Fitting a nanobody to the helices and loop of MdtR

This site on MdtR, an HTH-type transcriptional repressor from Bacillus subtilis, mixes greasy helical surfaces with polar side chains and a short loop bearing both charges. A binder has to cover the hydrophobic parts without leaving buried polar groups short of partners.

Target sequence: MKSADQLMSDIQLSLQALFQKIQPEMLESMEKQGVTPAQLFVLASLKKHGSLKVSEIAERMEVKPSAVTLMADRLEQKNLIARTHNTKDRRVIDLSLTDEGDIKFEEVLAGRKAIMARYLSFLTEEEMLQAAHITAKLAQAAETDEKQNMKRGNG

Starting nanobody, 118 residues: QVQLVESGGGLVQPGGSLRLSCAASGFDVSSSYMTWVRQAPGKGPEWIAVIRKNIPISRTDSTKGRFTISRDNAKNTLYLQMTSLKPEDTALYYCAKALGLFFFYLYRGPGTQVTVSS

Structure prediction before any mutation:
């Protein structure tokens, strides 16, 4: 029977090994699509929320608003997003996906899904169900921990 | 604009030590997941160390315990202390900003070359 410390070590080593294999493939896939990781984050955020202010994207990325403005210029030049003045405050710029941006995001997502499907093909159906459950649980716990650290860090 | 600039690389003999620095602008290192990545010639990138925001000590470590990630919040700078260097550590080393443990990076620097050779 493995101890809790042994199990934690095994999990850490396995996650490290998996990441070392998957991450290069995911980056290569995005590069082939002409999308940087930061750009993908913006496209995904706009897909999920429809429209976001520059300040909201900056907060989600944990960067200064000027960094989002520069990135938005590049995405707009590619016709992937559109800028509009906010109806309640014309000094505020809203960002949203164009039709081309939506298509680009779906193409990038499909590439990522294909890579994941190949790695997940090693699992049985039961193992895949368990993996989905466990990773969702860990992802939720990590989000909760981040919120608690933000409250402490803002002190 | 987000900018990450690495320095401190160079040629070093096996067994030697180096400290890499990564000066950041456009965001606060103290509130970010920061990581060091290396890429040897002809190989894919390898994530070697990570530090969690708001906690200067994390259990991020290289696979061999020879590398230590740290930061100086006042200088908005990330560090990688490398010891007991080996020829297989020869690579381009770059720092990167991420949003979480399982997220790739959002931004990376151009990197600093480390060459370990006798």
């Amino acid at each position: 029977m493995k101890s809790a410390d042994q199990l934690m070590s095994d999990i850490q080593l396995s996650l490290q090994a998996l990441f070392q294999k998957i991450q290069p493939e995911m980056l290569e896939s995005m590069e082939k699509q002409g999308v940087t990781p930061a750009q993908l984050f913006v496209l995904a955020s706009l897909k999920k929320h429809g429209s976001l202010k520059v300040s909201e994207i900056a907060e989600r990325m944990e960067v200064k608003p000027s960094a989002v403005t520069l990135m938005a210029d590049r995405l707009e030049q590619k016709n992937l997003i559109a800028r509009t003045h906010n109806t309640k405050d014309r000094r505020v710029i809203d960002l949203s996906l164009t039709d081309e941006g939506d298509i680009k995001f779906e193409e990038v997502l499909a590439g990522r899904k294909a890579i994941m499907a190949r790695y997940l093909s090693f699992l049985t159906e039961e193992e895949m169900l368990q993996a989905a459950h466990i990773t969702a649980k860990l992802a939720q716990a990590a989000e909760t921990d981040e919120k608690q650290n933000m409250k402490r860090g803002n002190g | 604009q987000v900018q990450l600039v690495e320095s401190g690389g160079g040629l070093v003999q096996p067994g030697g030590s180096l400290r890499l620095s990564c000066a950041a602008s456009g965001f606060d290192v103290s509130s970010s997941y920061m990581t060091w990545v290396r890429q040897a010639p002809g190989k894919g990138p390898e994530w070697i160390a990570v530090i969690r925001k708001n906690i200067p000590i994390s259990r991020t470590d290289s696979t061999k315990g020879r590398f230590t990630i740290s930061r100086d919040n006042a200088k908005n700078t990330l560090y990688l202390q490398m010891t007991s260097l080996k020829p297989e550590d020869t690579a381009l080393y770059y720092c990167a900003k991420a949003l979480g443990l399982f997220f790739f990076y959002l931004y990376r620097g151009p990197g600093t070359q480390v060459t370990v050779s006798s």

All structures and binding outcomes here are computed predictions, not measurements. Numbering is sequential along each chain and follows no antibody scheme. Each variant is compared with the baseline, meaning the best design so far.

1. R to N at position 52 and L to Y at position 106, swapped into the starting design, severely impair predicted binding. Binder L106 in CDR3 rests against target A38 and F41, while R52 in CDR2 has no stable contact. The variant cannot be placed reliably on the target. Tyrosine may be too large for that nonpolar spot, but either replacement could be responsible, and both are dropped.

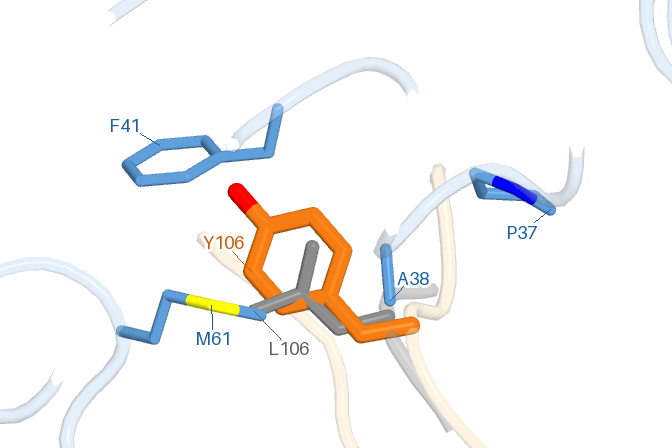
L to Y at position 106, with the old side chain gray, the new one orange and target P37, A38, F41 and M61 blue. Throughout, dashed lines are the polar contacts of just the one model drawn; the text goes by what most predictions agree on, which may be fewer bonds.

2. Relative to the baseline, K to Y at position 97 makes the modelled interaction much weaker. Both side chains at this CDR3 position hydrogen-bond to the backbone of target M61 and E62 and touch V63, but only lysine forms a salt bridge with E62. Losing that charge pair is a likely cause, and binder F102 and F104 also lose helix contacts. Lysine stays.

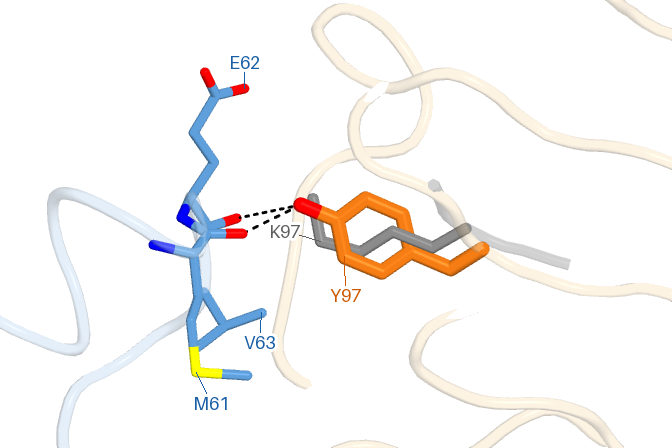
K to Y at position 97, beside target M61, E62 and V63.

3. S to H at position 32: predicted binding deteriorates sharply versus the baseline. This CDR1 serine only grazes target E62, and the histidine variant has no dependable binding geometry. The position may need a small side chain, though so faint a contact does not explain the loss. Serine stays.

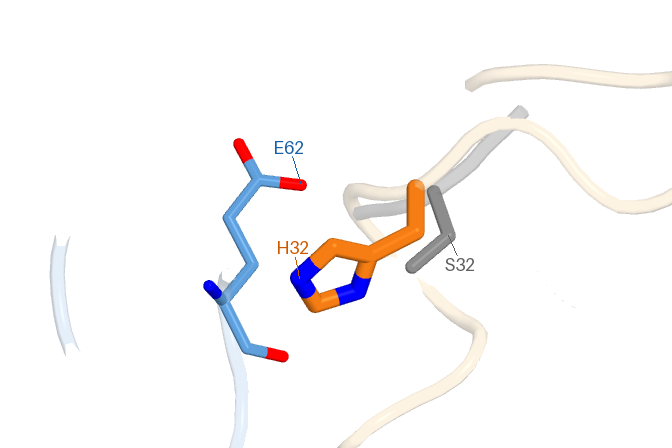
S to H at position 32, with target E62.

4. With I to V at position 55, the nanobody is expected to bind about as well as before. Neither side chain at this CDR2 position holds a steady contact, so trimming one carbon plausibly costs little. Elsewhere, binder Q1 gains contacts with target S66 and A67 while CDR3 loses some packing. The replacement is not kept.

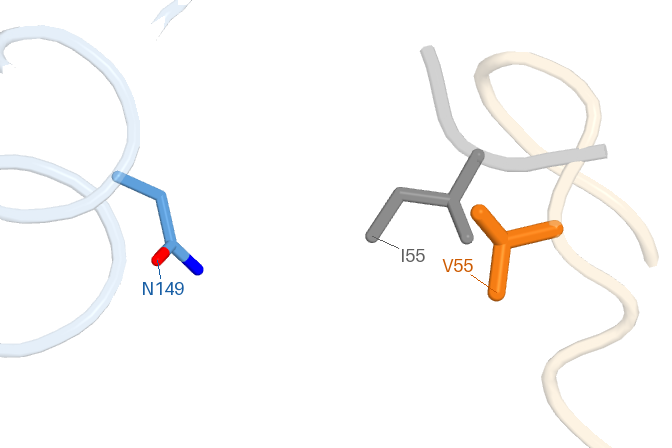
I to V at position 55, with target N149.

5. Swapped into the baseline, L to R at position 99 and Y to W at position 107 boost predicted binding. In CDR3, L99 lies against target F41, M61 and E62. Arginine keeps the F41 contact, hydrogen-bonds to the backbone of target R60 and forms a salt bridge with E146. Tryptophan retains tyrosine's contacts with target A38 and M61 and extends to V63 and M71. Charge pairing or broader packing could each help, and both replacements carry forward.

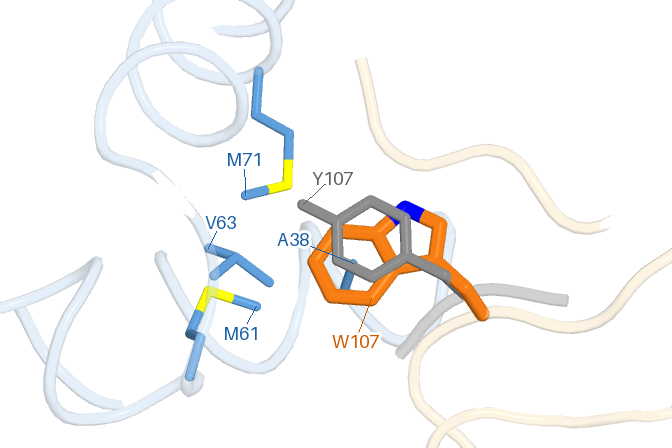
Y to W at position 107, among target A38, M61, V63 and M71.

6. Relative to the new baseline, K to L at position 53 and F to Y at position 104 make the computed interaction weaker. In CDR2, leucine reaches target R152 where lysine has no regular partner. In CDR3, tyrosine keeps target Q23 but trades F19 for M26, L27, M30 and P37. Its hydroxyl may be costly to bury among these mostly nonpolar neighbours, although the effects cannot be separated. Neither replacement is kept.

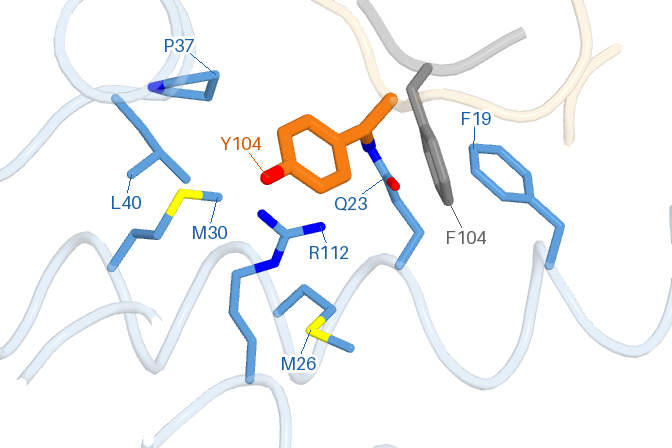
F to Y at position 104, with target residues including F19, Q23, M26, M30 and P37.

7. S to Y at position 31: predicted binding holds steady. The CDR1 serine brushes target E62, whereas tyrosine leans on G153, and binder Y33 gains hydrogen bonds to target D145 and N149. These contacts near the target's C-terminus may be too exposed or mobile to pay off. The baseline is unchanged.

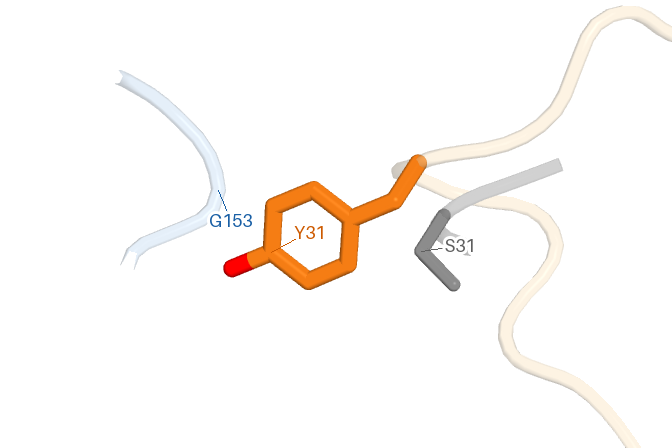
S to Y at position 31, with target G153.

8. With G to Y at position 26, S to A at position 31, R to W at position 99 and Y to V at position 105, the nanobody is predicted to bind worse. Binder Y26 keeps the backbone hydrogen bond with target K64 and adds packing against S66, while A31 remains peripheral. Binder W99 preserves the contacts with target F41 and R60 but loses the E146 salt bridge, and V105 gives up tyrosine's contact with target L27. Those CDR3 losses are plausible causes, but the whole binder also shifts. The set is discarded.

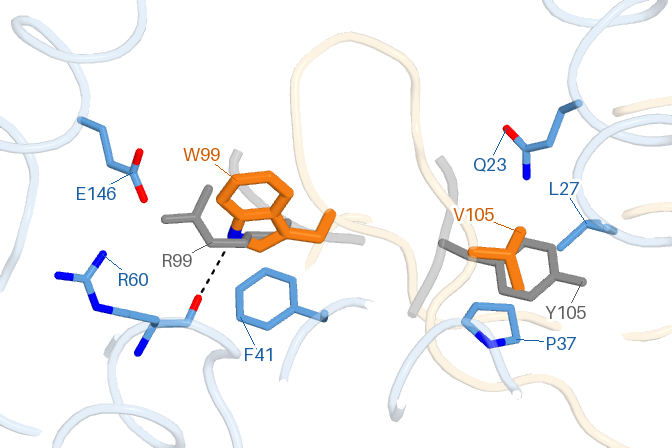
R to W at position 99 and Y to V at position 105, with target Q23, L27, P37, F41, R60 and E146.

9. Swapped into the baseline, G to Q at position 26 slightly boosts modelled binding. The CDR1 backbone still pairs with that of target K64, and the new residue adds a hydrogen bond to target S66, a natural partner for an amide. Binder R59 and D61 also gain hydrogen bonds to target Q12 and S9, respectively, so the benefit may not be wholly local. Q26 carries forward.

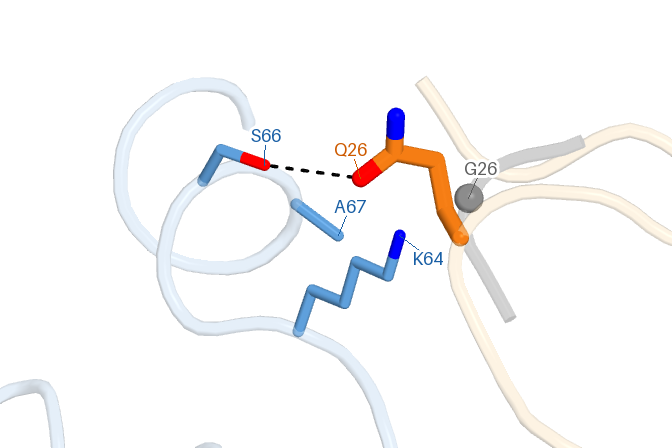
G to Q at position 26, beside target K64, S66 and A67.

10. Relative to the baseline, Y to E at position 33, K to G at position 53, I to G at position 55 and A to N at position 98 make the predicted interaction stronger. None of these positions grips the target before or after, and a faint touch on target N149 merely passes from position 53 to 55. The effect is probably indirect: binder R99 gains a salt bridge with target E62 as binder R52 loses its own, and target F19 gains contact with binder F104 while losing F103. All four carry forward, with no single one earning the credit.

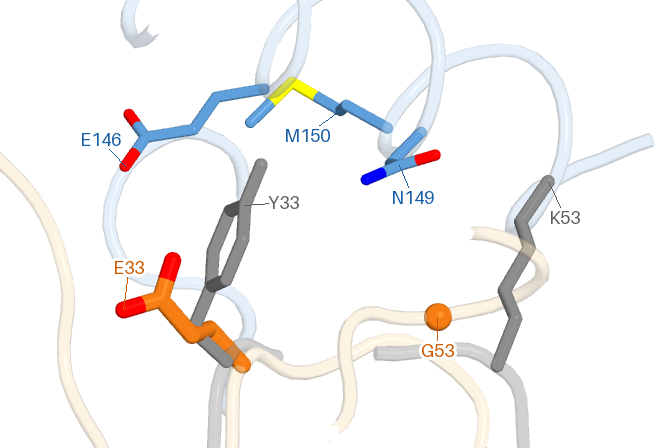
Y to E at position 33 and K to G at position 53, with target E146, N149 and M150.

11. S to Y at position 32 and R to H at position 99: computed binding deteriorates badly, and no trustworthy complex emerges. Histidine is shorter than arginine and mostly neutral, so it is unlikely to sustain the salt bridges to target E62 and E146. Binder S32 only skims target E62, but enlarging it is already harmful in variant 3, so either replacement could account for this. Both are dropped.

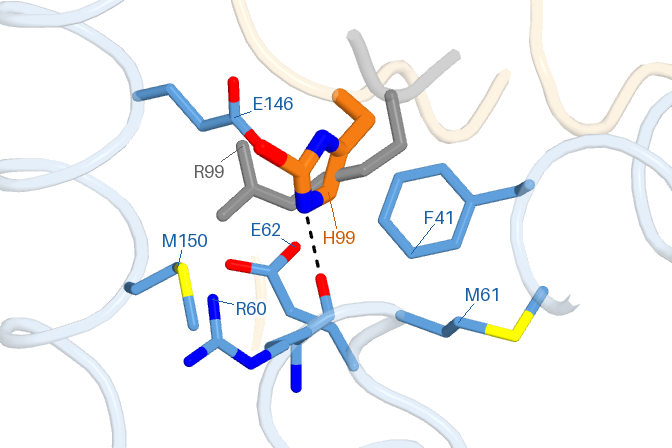
R to H at position 99, with target residues including F41, R60, E62 and E146.

12. With F to D at position 102 and L to F at position 106, the nanobody is expected to bind far worse. The CDR3 ring of F102 lies against target R112, and aspartate hardly reaches that residue despite its complementary charge. Binder F106 extends leucine's contact with target F41 to P37, A38 and M61, yet framework P45 loses target F19, Q20 and Q23. Lost ring packing or extra bulk at 106 may unseat the binder. Neither replacement stays.

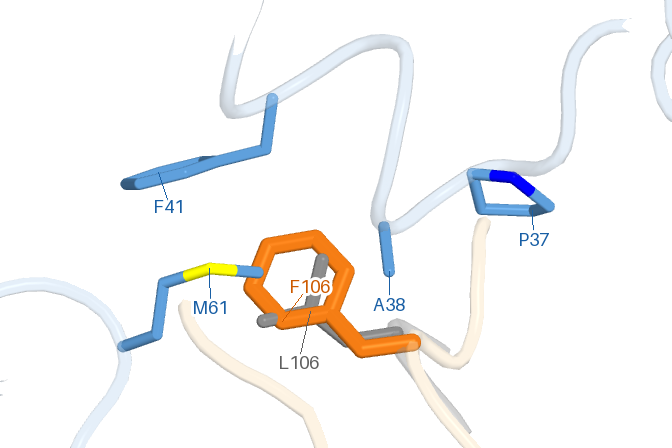
L to F at position 106, among target P37, A38, F41 and M61.

13. Swapped into the baseline, F to R at position 27, N to E at position 54, R to Q at position 99 and L to I at position 106 greatly impair predicted binding. The variant's placement is too uncertain to read new contacts. In the baseline, binder F27 meets target V63, L106 meets target F41, R99 supplies salt bridges and N54 is marginal. Disturbing hydrophobic fit while removing the charge at 99 could explain the result. None is kept.

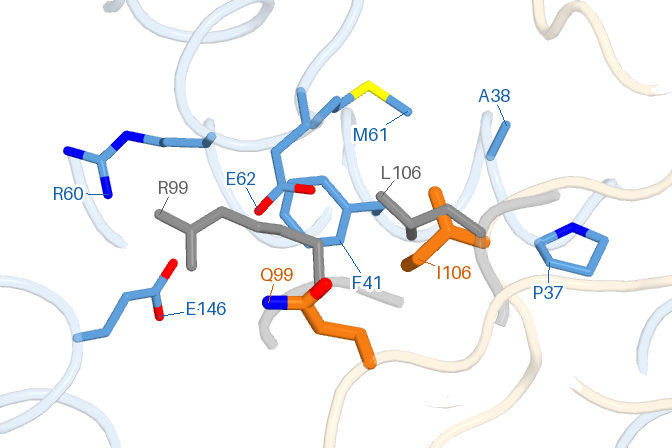
L to I at position 106 and R to Q at position 99, with target residues including F41, R60, E62 and E146.

14. Relative to the baseline, Q to G at position 26, N to D at position 54, R to L at position 99 and W to Y at position 107 make the modelled interaction weaker. Glycine loses the hydrogen bond to target S66, aspartate loses a faint touch on target N149, and tyrosine falls short of target V63 and M71. Leucine contacts only target M61, giving up arginine's hold on F41, R60, E62 and E146. That looks expensive, though it is not isolated here. The baseline stands.

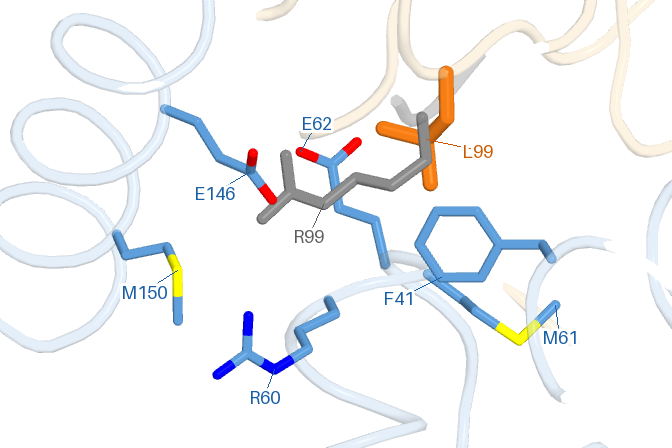
R to L at position 99, with target residues including F41, R60, M61, E62 and E146.

15. W to Y at position 107: predicted binding holds about steady. Tyrosine keeps target A38 and M61 and loses V63 and M71, while binder R52 gains salt bridges with target E62 and E146. Tryptophan's extra reach seems dispensable in this setting, which points toward position 99 as the larger influence in variants 5 and 14. W107 remains in the baseline.

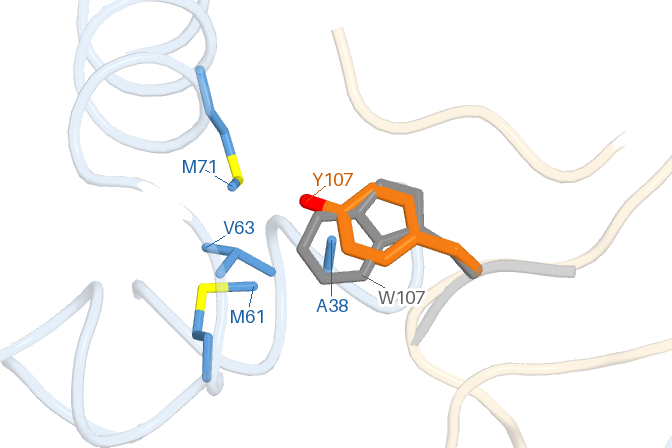
W to Y at position 107, among target A38, M61, V63 and M71.

16. With E to W at position 33 and F to G at position 104, the nanobody is predicted to bind worse. Position 33 in CDR1 has no lasting contact in either form. Binder F104 covers target F19, I22, Q23 and M26, all of which glycine abandons. Uncovering this largely hydrophobic patch, and perhaps loosening CDR3, is the likelier cause. Both replacements are dropped.

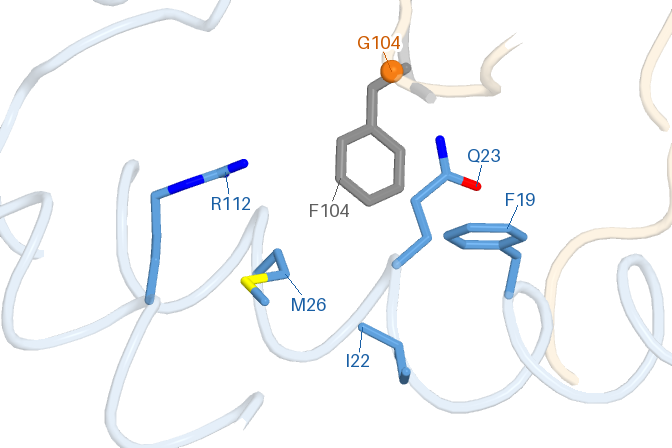
F to G at position 104, with target F19, I22, Q23, M26 and R112.

17. Swapped into the baseline, F to Y at position 104 and Y to M at position 105 impair computed binding. Tyrosine at 104 keeps only a glancing touch on target Q23 from phenylalanine's patch. Methionine exchanges packing against target L27 and P37 for faint contacts with F19, Q23 and P37. Together with variant 6, this suggests a hydroxyl is unwelcome at 104, although neither variant tests it alone. The baseline is retained.

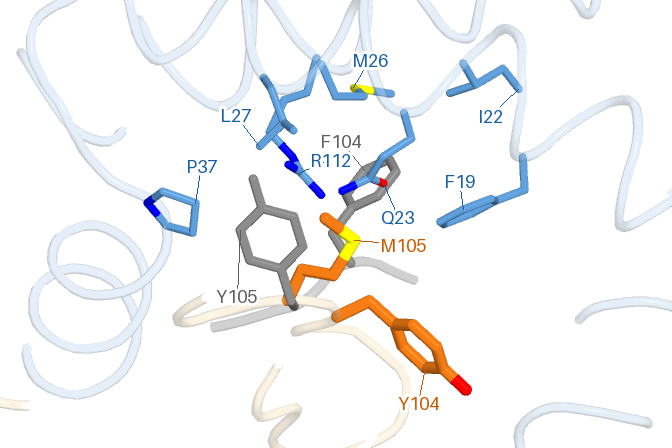
F to Y at position 104 and Y to M at position 105, with target residues including F19, I22, Q23, M26, L27 and P37.

18. Relative to the baseline, Q to K at position 26 and R to V at position 52 make the predicted interaction much weaker. Lysine preserves the hydrogen bonds with target K64 and S66, and neither residue at 52 has a steady partner, so local contacts do not explain the result. Framework P45 does lose target F19, Q20 and Q23. Since variant 1 also removes binder R52, that arginine may support loop shape or charge balance. Neither replacement is kept.

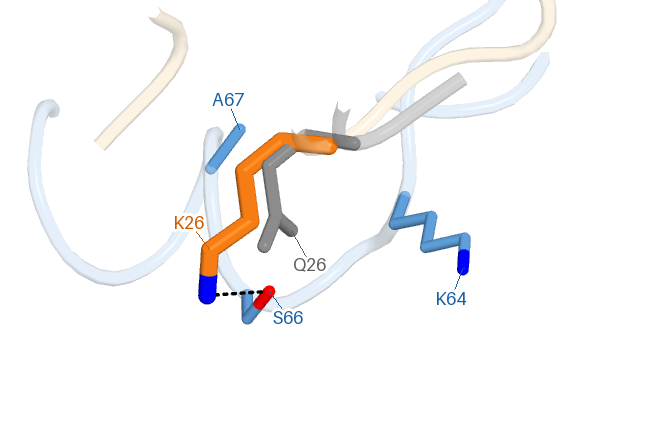
Q to K at position 26, beside target K64, S66 and A67.

The best design overall is variant 10, which differs from the start by Q26, E33, G53, G55, N98, R99 and W107. It is predicted to bind far better than the starting nanobody, and its interface is modelled with confidence.

Final sequence: QVQLVESGGGLVQPGGSLRLSCAASQFDVSSSEMTWVRQAPGKGPEWIAVIRGNGPISRTDSTKGRFTISRDNAKNTLYLQMTSLKPEDTALYYCAKNRGLFFFYLWRGPGTQVTVSS

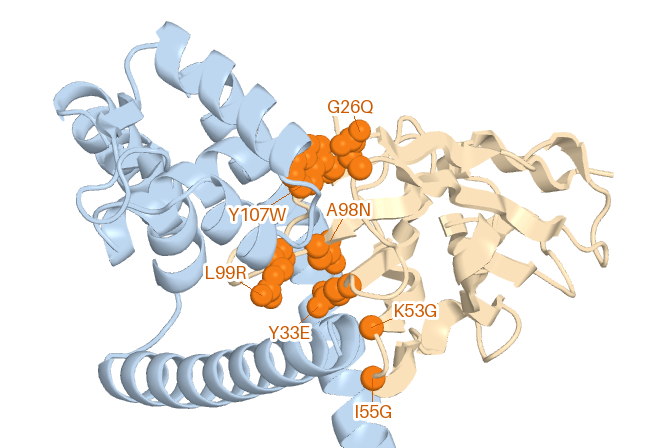
The whole final complex, with the target pale blue, the binder pale orange and side chains that differ from the start as orange spheres.

For this target, the predictions favor a CDR3 that combines positive charge with well-fitted hydrophobic groups. Lysine at 97 pairs with target E62 and the neighbouring backbone, and arginine at 99 links target F41, R60, E62 and E146. Phenylalanine at 104 covers the patch from target F19 to M26, tyrosine at 105 meets target L27 and P37, leucine at 106 meets target F41, and phenylalanine at 102 lies against target R112. Either tryptophan or tyrosine serves at 107. Apart from 97 and 107, these preferences are inferred from combined replacements.

Outside CDR3, the predictions slightly favor glutamine at 26 for hydrogen bonding to target S66. Binder F27 covers target V63, while binder positions 45 to 47 and 59 to 61 line the helical stretch from target Q12 to P24. The models argue against enlarging binder S32, removing the charges at 97 or 99, or altering the hydrophobic side chains at 102 and 104 to 106 simply to reach more neighbours. They also suggest leaving binder R52 in place, even though it has no steady target contact in the final design.